# Design Review: A Nanobody Against Cas2 from Halomonas

The target is the CRISPR-associated endonuclease Cas2 from Halomonas, a member of a family that helps bacteria store fragments of invading DNA. The binder is a nanobody, numbered here sequentially along the chain.

Target sequence: MAVTGVNWLVCYDIRDSRRLRRVHRCCRHWGMPLQRSVFACALKAEDLGVMIEELRSLMDEGEDDVRLYPIEDLANAIIQGTTRLPLMVESLIRMQQQGIVDDDREPEG

Starting binder sequence: EVQLVESGGGLVQAGESLRLSCAASGSSVSEMYVGWYRQPPGKQREGVAAITGLGRIIYAESVKGRFAISKANAKNTVYLQMNSLRPEDTAVYYCKVIYEGFLYWGQGTQVTVSS

The predicted pose of the binder on its target:
């Protein structure tokens, strides 16, 4: 049985400063900041849908851009720079594991 | 680190009301997704109602019009008002919080509705 979490990269480019602040705050509720305008979250479909609808309500679809990319293996990310890698990796793993437990009340098998 | 304490469960007769509380510590409920979930006997846990950090409210179809979720920021508490209770609402009720990407669950409070 594979232990899987579905992690998402949430990336945004918001053209208005007021909307940017609100989108950023929304992402802070749901996920962990990875870098400027990029967040990670580990959510199953129902909670992800709530987040997506919330983001849609905050953006201007005519000039803003919000993208979510599914990713599987955050523990193997290559991180360079001044970030404290062990703490960041530990937090990403914990977030992924909590998402699995929440959504996997009945795994097949 | 967020900690949750649920309360307000109990035994009631069909048609009566209960109010569940989910008191949070460690951060403000105004910055949290808070959802109520329930696990009926012998069944999977299912979502009941939720309120996001930005105030969006969601209800399961089976409880619309009977249940109401609200936040009391001054008490750092989220309430689930359950009216017109039915025997099929019998379950252990849990609050779930999502805050800064992490999930937190309460220990659950039993609600039993007798006919």
């Amino acid at each position: 049985m594979a232990v899987t979490g579905v992690n998402w990269l949430v990336c945004y480019d918001i053209r208005d400063s007021r909307r940017l602040r609100r989108v950023h705050r929304c992402c802070r509720h749901w996920g962990m900041p990875l870098q400027r305008s990029v967040f990670a979250c580990a959510l199953k479909a129902e909670d992800l849908g709530v987040m997506i609808e919330e983001l849609r309500s905050l953006m201007d679809e005519g000039e803003d851009d919000v993208r979510l990319y599914p990713i599987e293996d955050l523990a193997n990310a290559i991180i360079q720079g001044t970030t404290r890698l062990p703490l960041m990796v530990e937090s990403l793993i914990r977030m992924q594991q909590q998402g699995i437990v929440d959504d996997d009340r009945e795994p097949e098998g | 680190e967020v900690q949750l304490v649920e309360s307000g469960g109990g035994l009631v007769q069909a048609g009566e009301s209960l109010r569940l509380s989910c008191a949070a510590s460690g951060s403000s409920v105004s910055e949290m997704y808070v959802g109520w979930y329930r696990q009926p006997p012998g069944k999977q846990r299912e979502g009941v109602a939720a309120i996001t950090g930005l105030g969006r409210i969601i209800y399961a179809e089976s409880v619309k019009g009977r249940f109401a979720i609200s936040k009391a920021n001054a008490k750092n508490t989220v309430y689930l008002q359950m009216n017109s209770l039915r025997p099929e609402d019998t379950a252990v009720y849990y609050c779930k919080v999502i805050y800064e990407g992490f999930l937190y669950w309460g220990q659950g409070t039993q609600v039993t509705v007798s006919s």

The structures in this review were modelled, and every statement about binding is a computer's prediction, not a measurement.

The starting design sat over a helix carrying the target's R25, C26, R28, H29 and W30, beside a second helix with D47, V50, E54 and L58. The site mixes basic, acidic and greasy patches. The binder's E31 and E100 faced the basic residues, K96 paired with D47, L54 lay among R25, C26, H29, E54 and L58, and F102 and L103 reached R94, M95 and Q98. Each step below was compared with the baseline, meaning the best design so far.

## Step 1: G101N

G101, in the binder's CDR3, only grazed the target's H29, W30, G31, M32 and M95. The edit gave this bare position a polar side chain.

Summary for G101N: a large predicted setback, so the starting design remained the baseline. The model found no placement it could trust. Asparagine probably suited the greasy neighbors W30, M32 and M95 poorly.

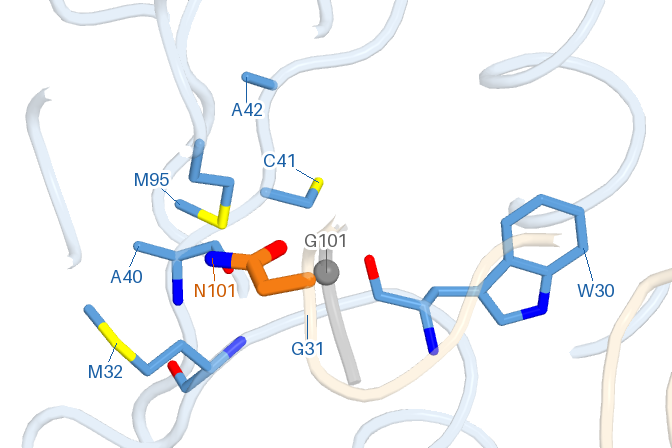
Close-up of G101N laid onto the earlier design's pose, with the old side chain gray, the new one orange, and target residues W30, G31, M32, A40, C41, A42 and M95 blue. The close-ups each come from a single predicted structure, whose polar contacts are dashed; the text follows the consensus of the predictions, so the two can differ.

## Step 2: L54K and R56L

Two CDR2 edits came together. L54 nestled against the target's R25, C26, H29, E54 and L58, while R56 made only light contact with E53 and E54.

Set against the baseline, the L54K, R56L variant was predicted to be a far weaker binder, and it was not carried forward. Neither new residue had a reliable position. A lysine beside R25 likely brought unwelcome like charge, but the pair cannot be separated here.

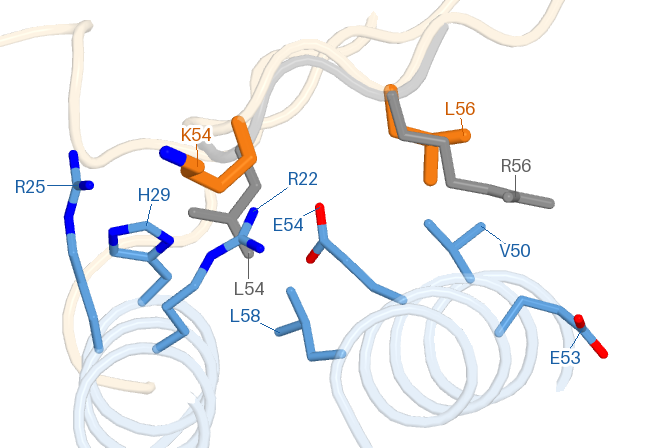
Close-up of L54K and R56L laid onto the earlier design's pose, with target residues R22, R25, H29, V50, E53, E54 and L58.

## Step 3: F102W

F102, in CDR3, rested on the target's R94 and M95. The edit exchanged one aromatic side chain for a larger one.

Modelled in complex with the target, the F102W variant was seemingly no different as a binder, and the baseline stood. W102 kept R94 and M95 and added Q98. The likely reading is that either aromatic ring served this spot, and the extra contact bought nothing visible.

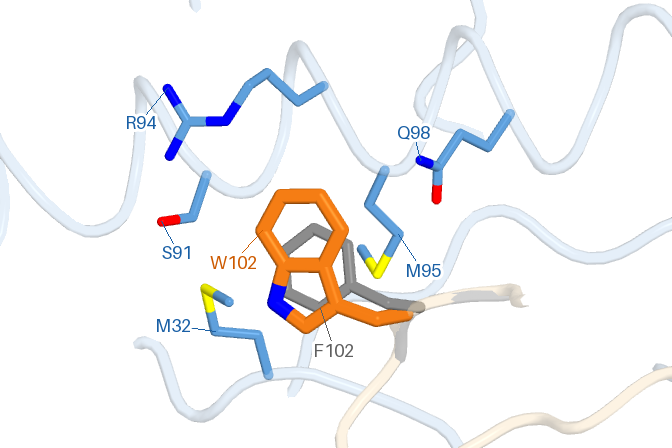
Close-up of F102W near target residues M32, S91, R94, M95 and Q98.

## Step 4: G53S

G53, in CDR2, brushed the target's H29. Serine added a small hydroxyl-bearing side chain.

The G53S variant's engagement with the target likely faded, and by a large margin; the baseline was kept. The modelled pose was no longer dependable. For so small an edit, the likeliest explanation is that the loop had little room for any side chain here.

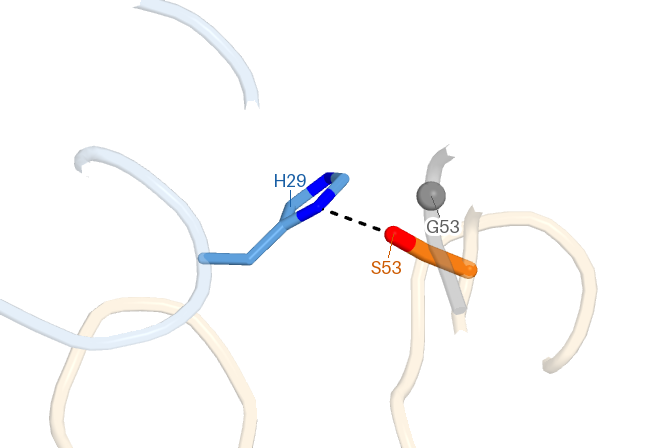
Close-up of G53S beside target residue H29.

## Step 5: E31D

E31, in CDR1, formed a salt bridge with the target's R25 and a hydrogen bond to H29. Aspartate carries the same charge on a shorter side chain.

For the E31D variant, we'd expect binding to be weaker than the baseline's, plainly though not drastically, so E31 stayed. D31 held the salt bridge but lost the hydrogen bond to H29, probably because the shorter side chain could not serve both partners.

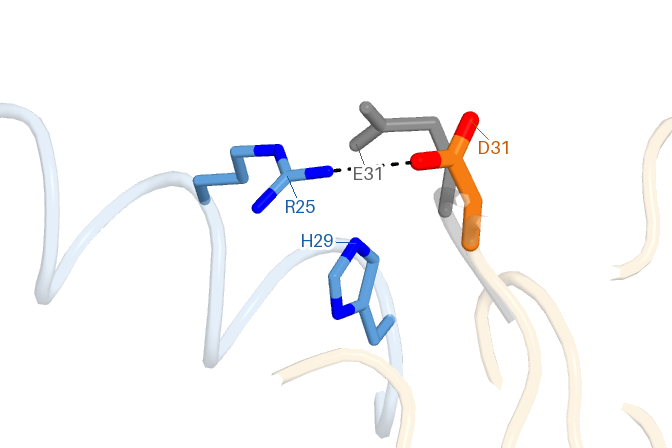
Close-up of E31D with target residues R25 and H29.

## Step 6: Y33F

Y33, in CDR1, lay against the target's W30. Phenylalanine keeps the ring and drops the hydroxyl.

Summary for Y33F: a large setback, as predicted, and the baseline was unchanged. The model lost its confident placement of the binder. The listed contacts do not explain this, since Y33 showed no hydrogen bond to the target; the hydroxyl seems to matter in some way they do not capture.

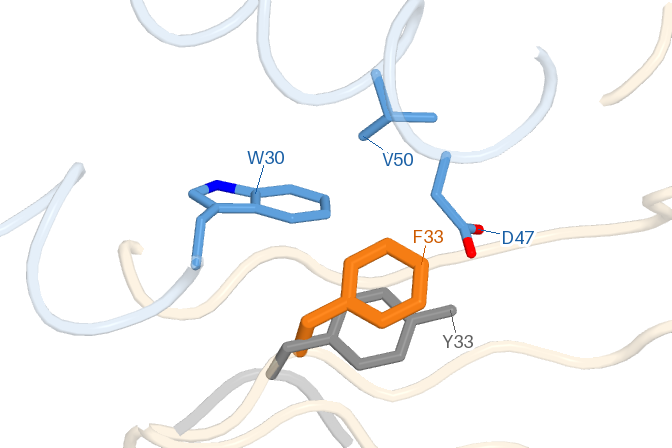
Close-up of Y33F with target residues W30, D47 and V50.

## Step 7: L103T

L103, in CDR3, rested on the target's Q98 and hydrogen-bonded to it through its own backbone. Threonine is smaller and more polar.

Set against the baseline, the L103T variant was predicted to be a much weaker binder and was dropped. No trustworthy pose emerged. Any residue has a backbone to offer, so the loss more likely reflects leucine's greasy bulk.

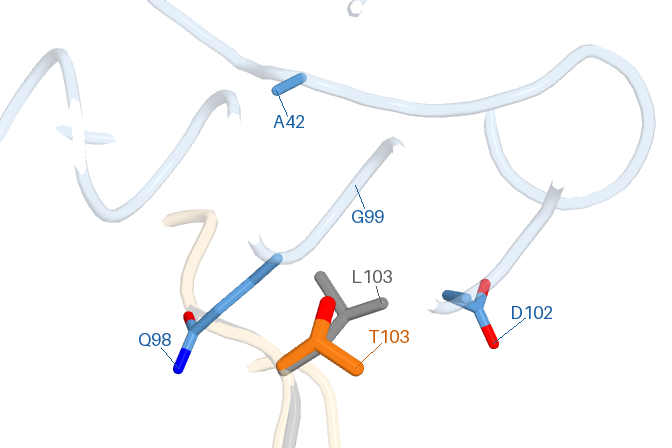
Close-up of L103T laid onto the earlier design's pose, with target residues A42, Q98, G99 and D102.

## Step 8: G101D and F102N

Two neighboring CDR3 edits were made together. G101 skimmed the target's H29, W30, G31, M32 and M95; F102 covered R94 and M95.

Modelled in complex with the target, the G101D, F102N variant was seemingly a far weaker binder, leaving the baseline in place. Neither residue could be placed with confidence. Two polar side chains probably fit poorly around W30, M32 and M95, though the shares of blame are unknown.

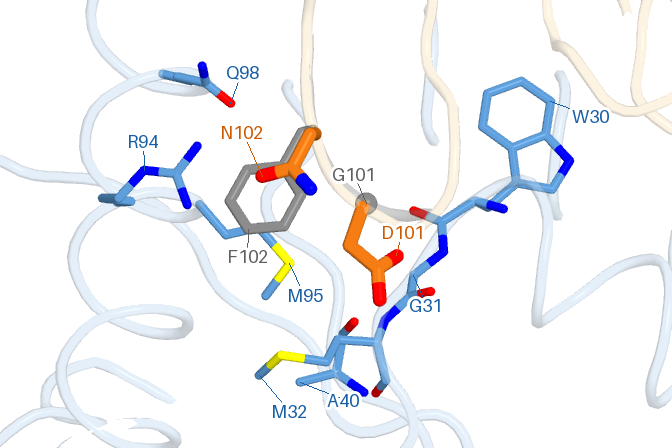
Close-up of G101D and F102N laid onto the earlier design's pose, with target residues W30, G31, M32, A40, R94, M95 and Q98.

## Step 9: R56Y and G101L

This pair joined CDR2 and CDR3. R56 touched the target's E53 and E54 only lightly, and G101 had just its glancing contacts around W30 and M32.

The R56Y, G101L variant's engagement with the target likely intensified, a plain gain, and both edits were carried forward as the new baseline. The pose shifted. Y56 now lay along E53, E54 and S57, and L101 settled among M32, C41, M88, V89 and L92. Elsewhere, K96 gained a salt bridge with E46, I98 reached L43 and Y99 met H29, while L54 let go of E54. Leucine likely suited its greasy surroundings, but the gain belongs to the pair.

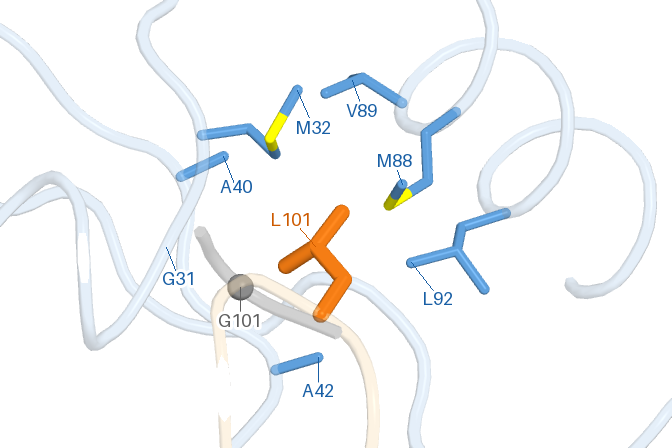
Close-up of G101L with target residues G31, M32, A40, A42, M88, V89 and L92.

## Step 10: E31L and L101R

Both edits replaced residues engaged in the new baseline. E31 bridged the target's R25 and hydrogen-bonded to H29; L101 sat among M32, C41, M88, V89 and L92.

For the E31L, L101R variant, we'd expect binding to be far weaker than the baseline's, which was retained. The pose became unreliable. Together the edits removed a charge facing R25 and put another among greasy residues, a likely double mismatch that cannot be divided.

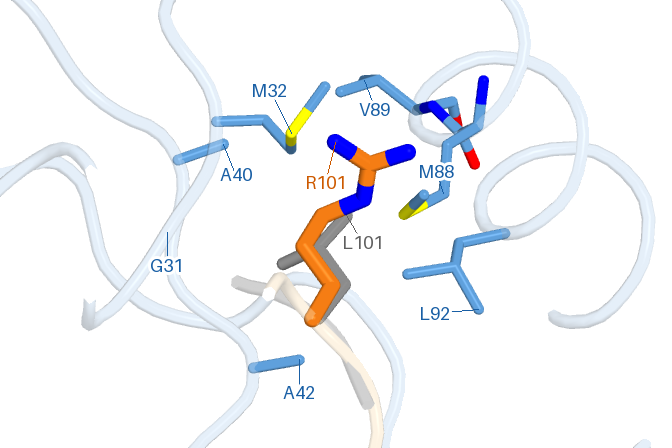
Close-up of L101R laid onto the earlier design's pose, with target residues G31, M32, A40, A42, M88, V89 and L92.

## Step 11: G53T

G53 still did no more than brush the target's H29. Threonine is bulkier than the serine tried earlier.

Summary for G53T: a large setback by prediction, and glycine stayed in the baseline. Again the model gave no firm placement. With serine and threonine both failing, lack of room for a side chain remains the simplest inference.

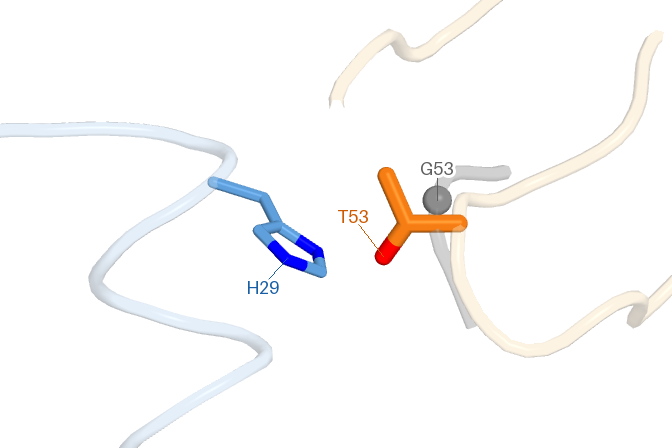
Close-up of G53T laid onto the earlier design's pose, with target residue H29.

## Step 12: Y56P

Y56 spread over the target's E53, E54 and S57. Proline is compact and has no aromatic ring.

Set against the baseline, the Y56P variant was predicted to be a far weaker binder, so Y56 stayed. P56 merely grazed E54 and S57. L54 gained a hydrogen bond from its backbone to E54, but I98 lost L43 and W105 lost E106. Losing the broad ring is the likely cause.

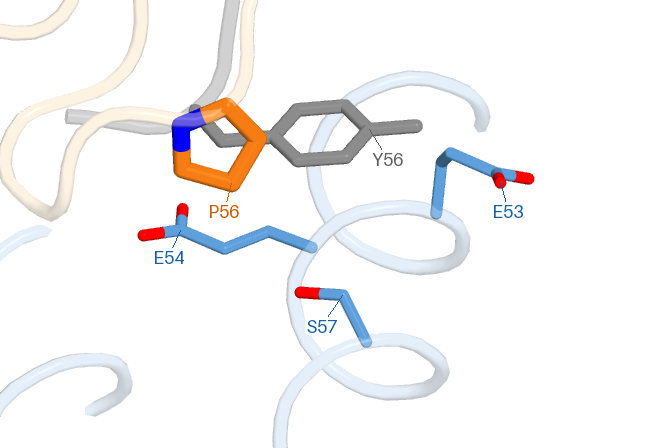
Close-up of Y56P with target residues E53, E54 and S57.

## Step 13: T52S and F102L

T52, in CDR2, hydrogen-bonded to the target's E54 and lay against it. F102, since the pose shift, rested on M88. Both were trimmed to smaller side chains.

Modelled in complex with the target, the T52S, F102L variant was seemingly a weaker binder, and neither edit was kept. S52 held its hydrogen bond but lost the packing, and L102 moved to M1. Y33 gained a hydrogen bond to D47, evidently not enough to compensate. Reduced bulk is a plausible reason, with no way to apportion it.

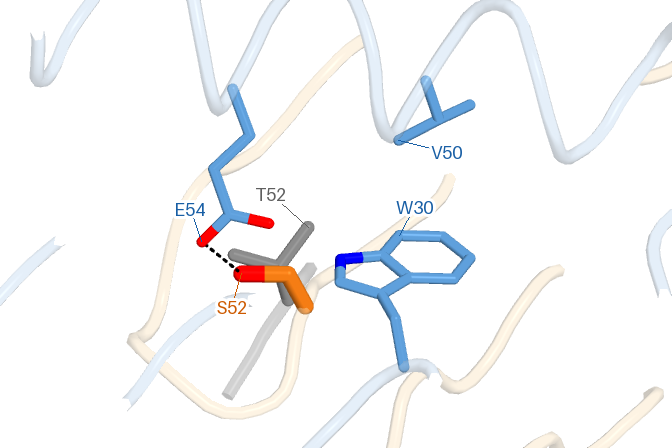
Close-up of T52S with target residues W30, V50 and E54.

## Step 14: L54D

L54 was in contact with the target's R25, C26 and H29. Aspartate brought a negative charge near R25.

The L54D variant's engagement with the target likely faded badly, and the baseline held. The binder could no longer be placed confidently. Attraction to R25 apparently did not make up for the lost greasy side chain.

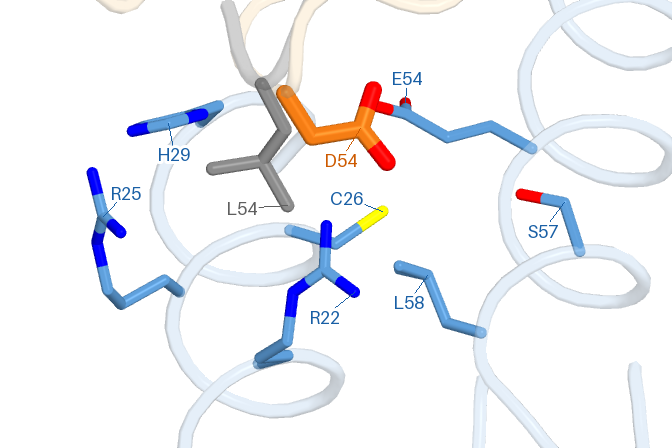
Close-up of L54D laid onto the earlier design's pose, with target residues R22, R25, C26, H29, E54, S57 and L58.

## Step 15: Y99E

Y99, in CDR3, lay against the target's H29. Glutamate replaced its ring with an acid.

For the Y99E variant, we'd expect binding to be weaker than the baseline's, and Y99 was retained. E99 found no steady partner. F102 turned to M1 and V3, and Y104 to M1, while E100 lost its backbone pairing with H29, I98 lost L43 and W105 lost E106. The missing aromatic contact probably mattered.

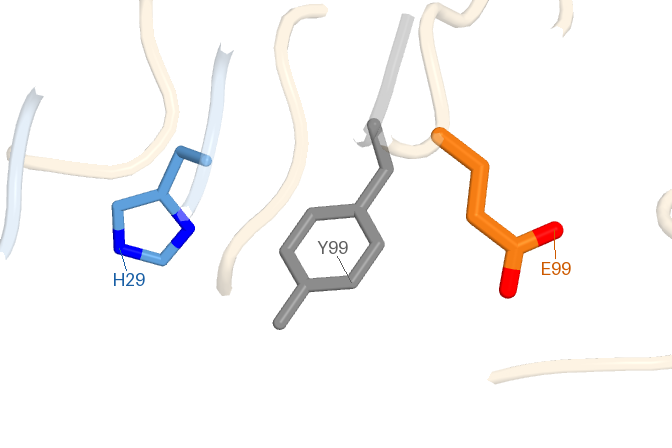
Close-up of Y99E beside target residue H29.

## Step 16: E100K

E100, in CDR3, paired backbone to backbone with the target's H29 and touched M32. The edit reversed its charge.

Summary for E100K: a plain improvement, by prediction, and K100 entered the baseline. The backbone pairing survived. The lysine side chain hydrogen-bonded to the backbone of R28 and lay against M32 and M88, although its charge sat near R28's like charge and E31 lost its bridge to R25. The new contacts presumably outweighed these costs.

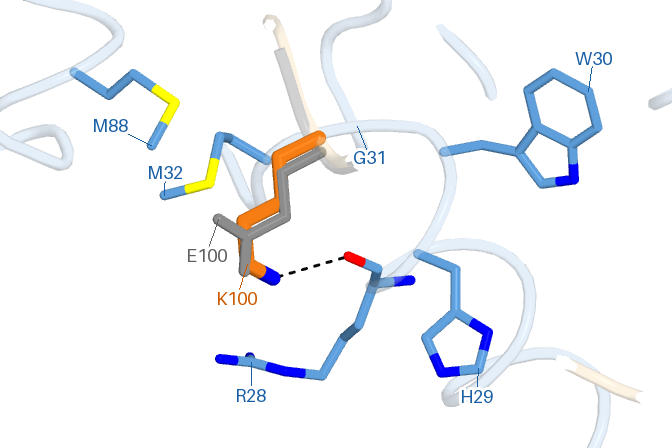
Close-up of E100K with target residues R28, H29, W30, G31, M32 and M88.

## Step 17: Y99F

Y99 was again in contact with the target's H29. Phenylalanine removed only the hydroxyl.

Set against the baseline, the Y99F variant was predicted to be an equivalent binder, so Y99 was left alone. F99 kept H29, while K96 lost its salt bridge with E46. The ring, rather than the hydroxyl, is probably what counts here.

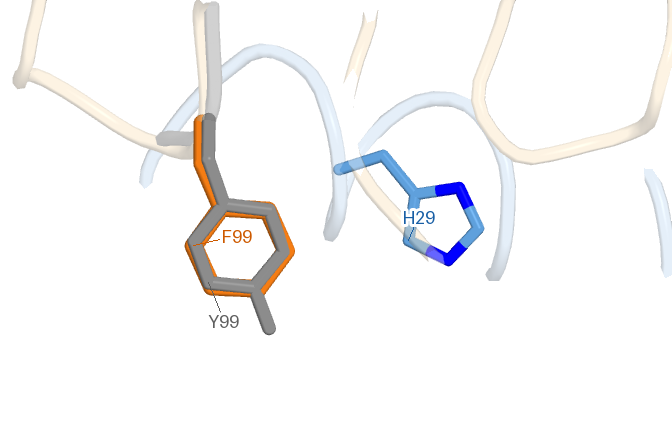
Close-up of Y99F beside target residue H29.

## Step 18: I98G

I98, in CDR3, filled a space beside the target's W30, L43 and D47. Glycine removed its side chain.

Modelled in complex with the target, the I98G variant was seemingly a weaker binder, and I98 remained. G98 had no steady contact. Y33 gained D47 and Y37 gained E46, but L54 lost L58. The likely cause is the missing greasy bulk.

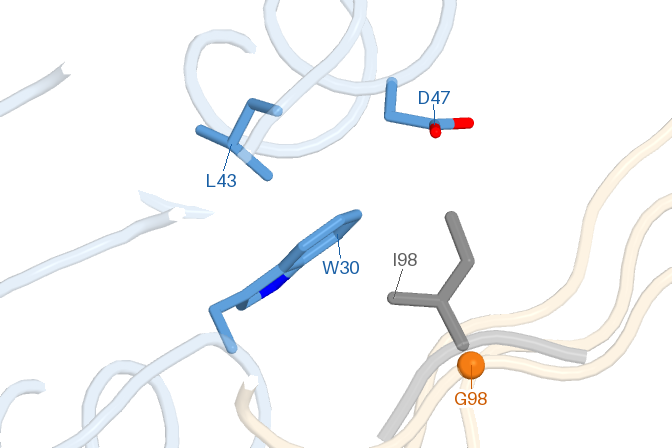
Close-up of I98G with target residues W30, L43 and D47.

## The Design That Came Out Ahead

The overall best was the step 16 design, carrying R56Y, G101L and E100K. It was predicted to bind far better than the start, with a confidently modelled interface.

Final binder sequence: EVQLVESGGGLVQAGESLRLSCAASGSSVSEMYVGWYRQPPGKQREGVAAITGLGYIIYAESVKGRFAISKANAKNTVYLQMNSLRPEDTAVYYCKVIYKLFLYWGQGTQVTVSS

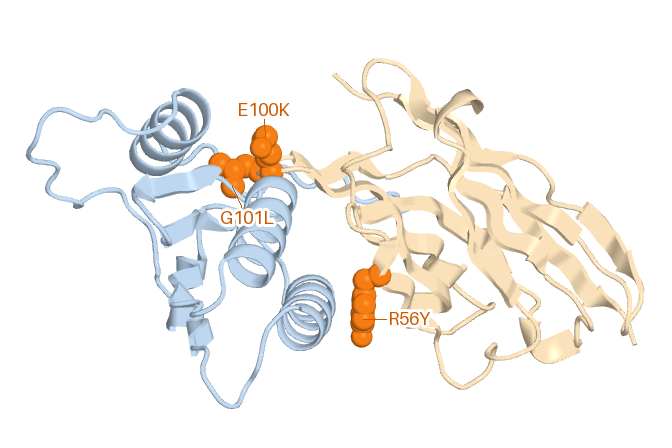
The whole final complex, with the target pale blue, the binder pale orange, and the side chains that differ from the start, Y56, K100 and L101, as orange spheres.

## What This Target Wants from a Binder

The predictions favor a greasy residue at 101, facing the target's M32, C41, M88, V89 and L92. Asparagine failed there alone, and aspartate and arginine failed in pairs; leucine's gain was shared with R56Y. Position 54 also favors leucine over charge: aspartate failed alone, lysine in a pair.

An aromatic ring is favored at 99, against H29, and tyrosine at 56, along E53, E54 and S57, clearly outperformed proline. Isoleucine at 98 fills the space by W30 and L43. At 100, lysine is favored for reaching R28's backbone and M88.

Keep glycine at 53, where even serine was too much, and tyrosine at 33, though the reason is unclear. Glutamate at 31 beat aspartate, yet its bridge to R25 proved dispensable once K100 arrived. Leucine at 103 is favored over threonine, a result from before the pose shifted. At 102, tryptophan matched phenylalanine in that early pose; the case against smaller residues there, and against serine at 52, rests on paired edits.

K96, bridging E46 and D47, and the framework contacts with the target's tail at E106 and P107 were never tested directly, so they are best left intact.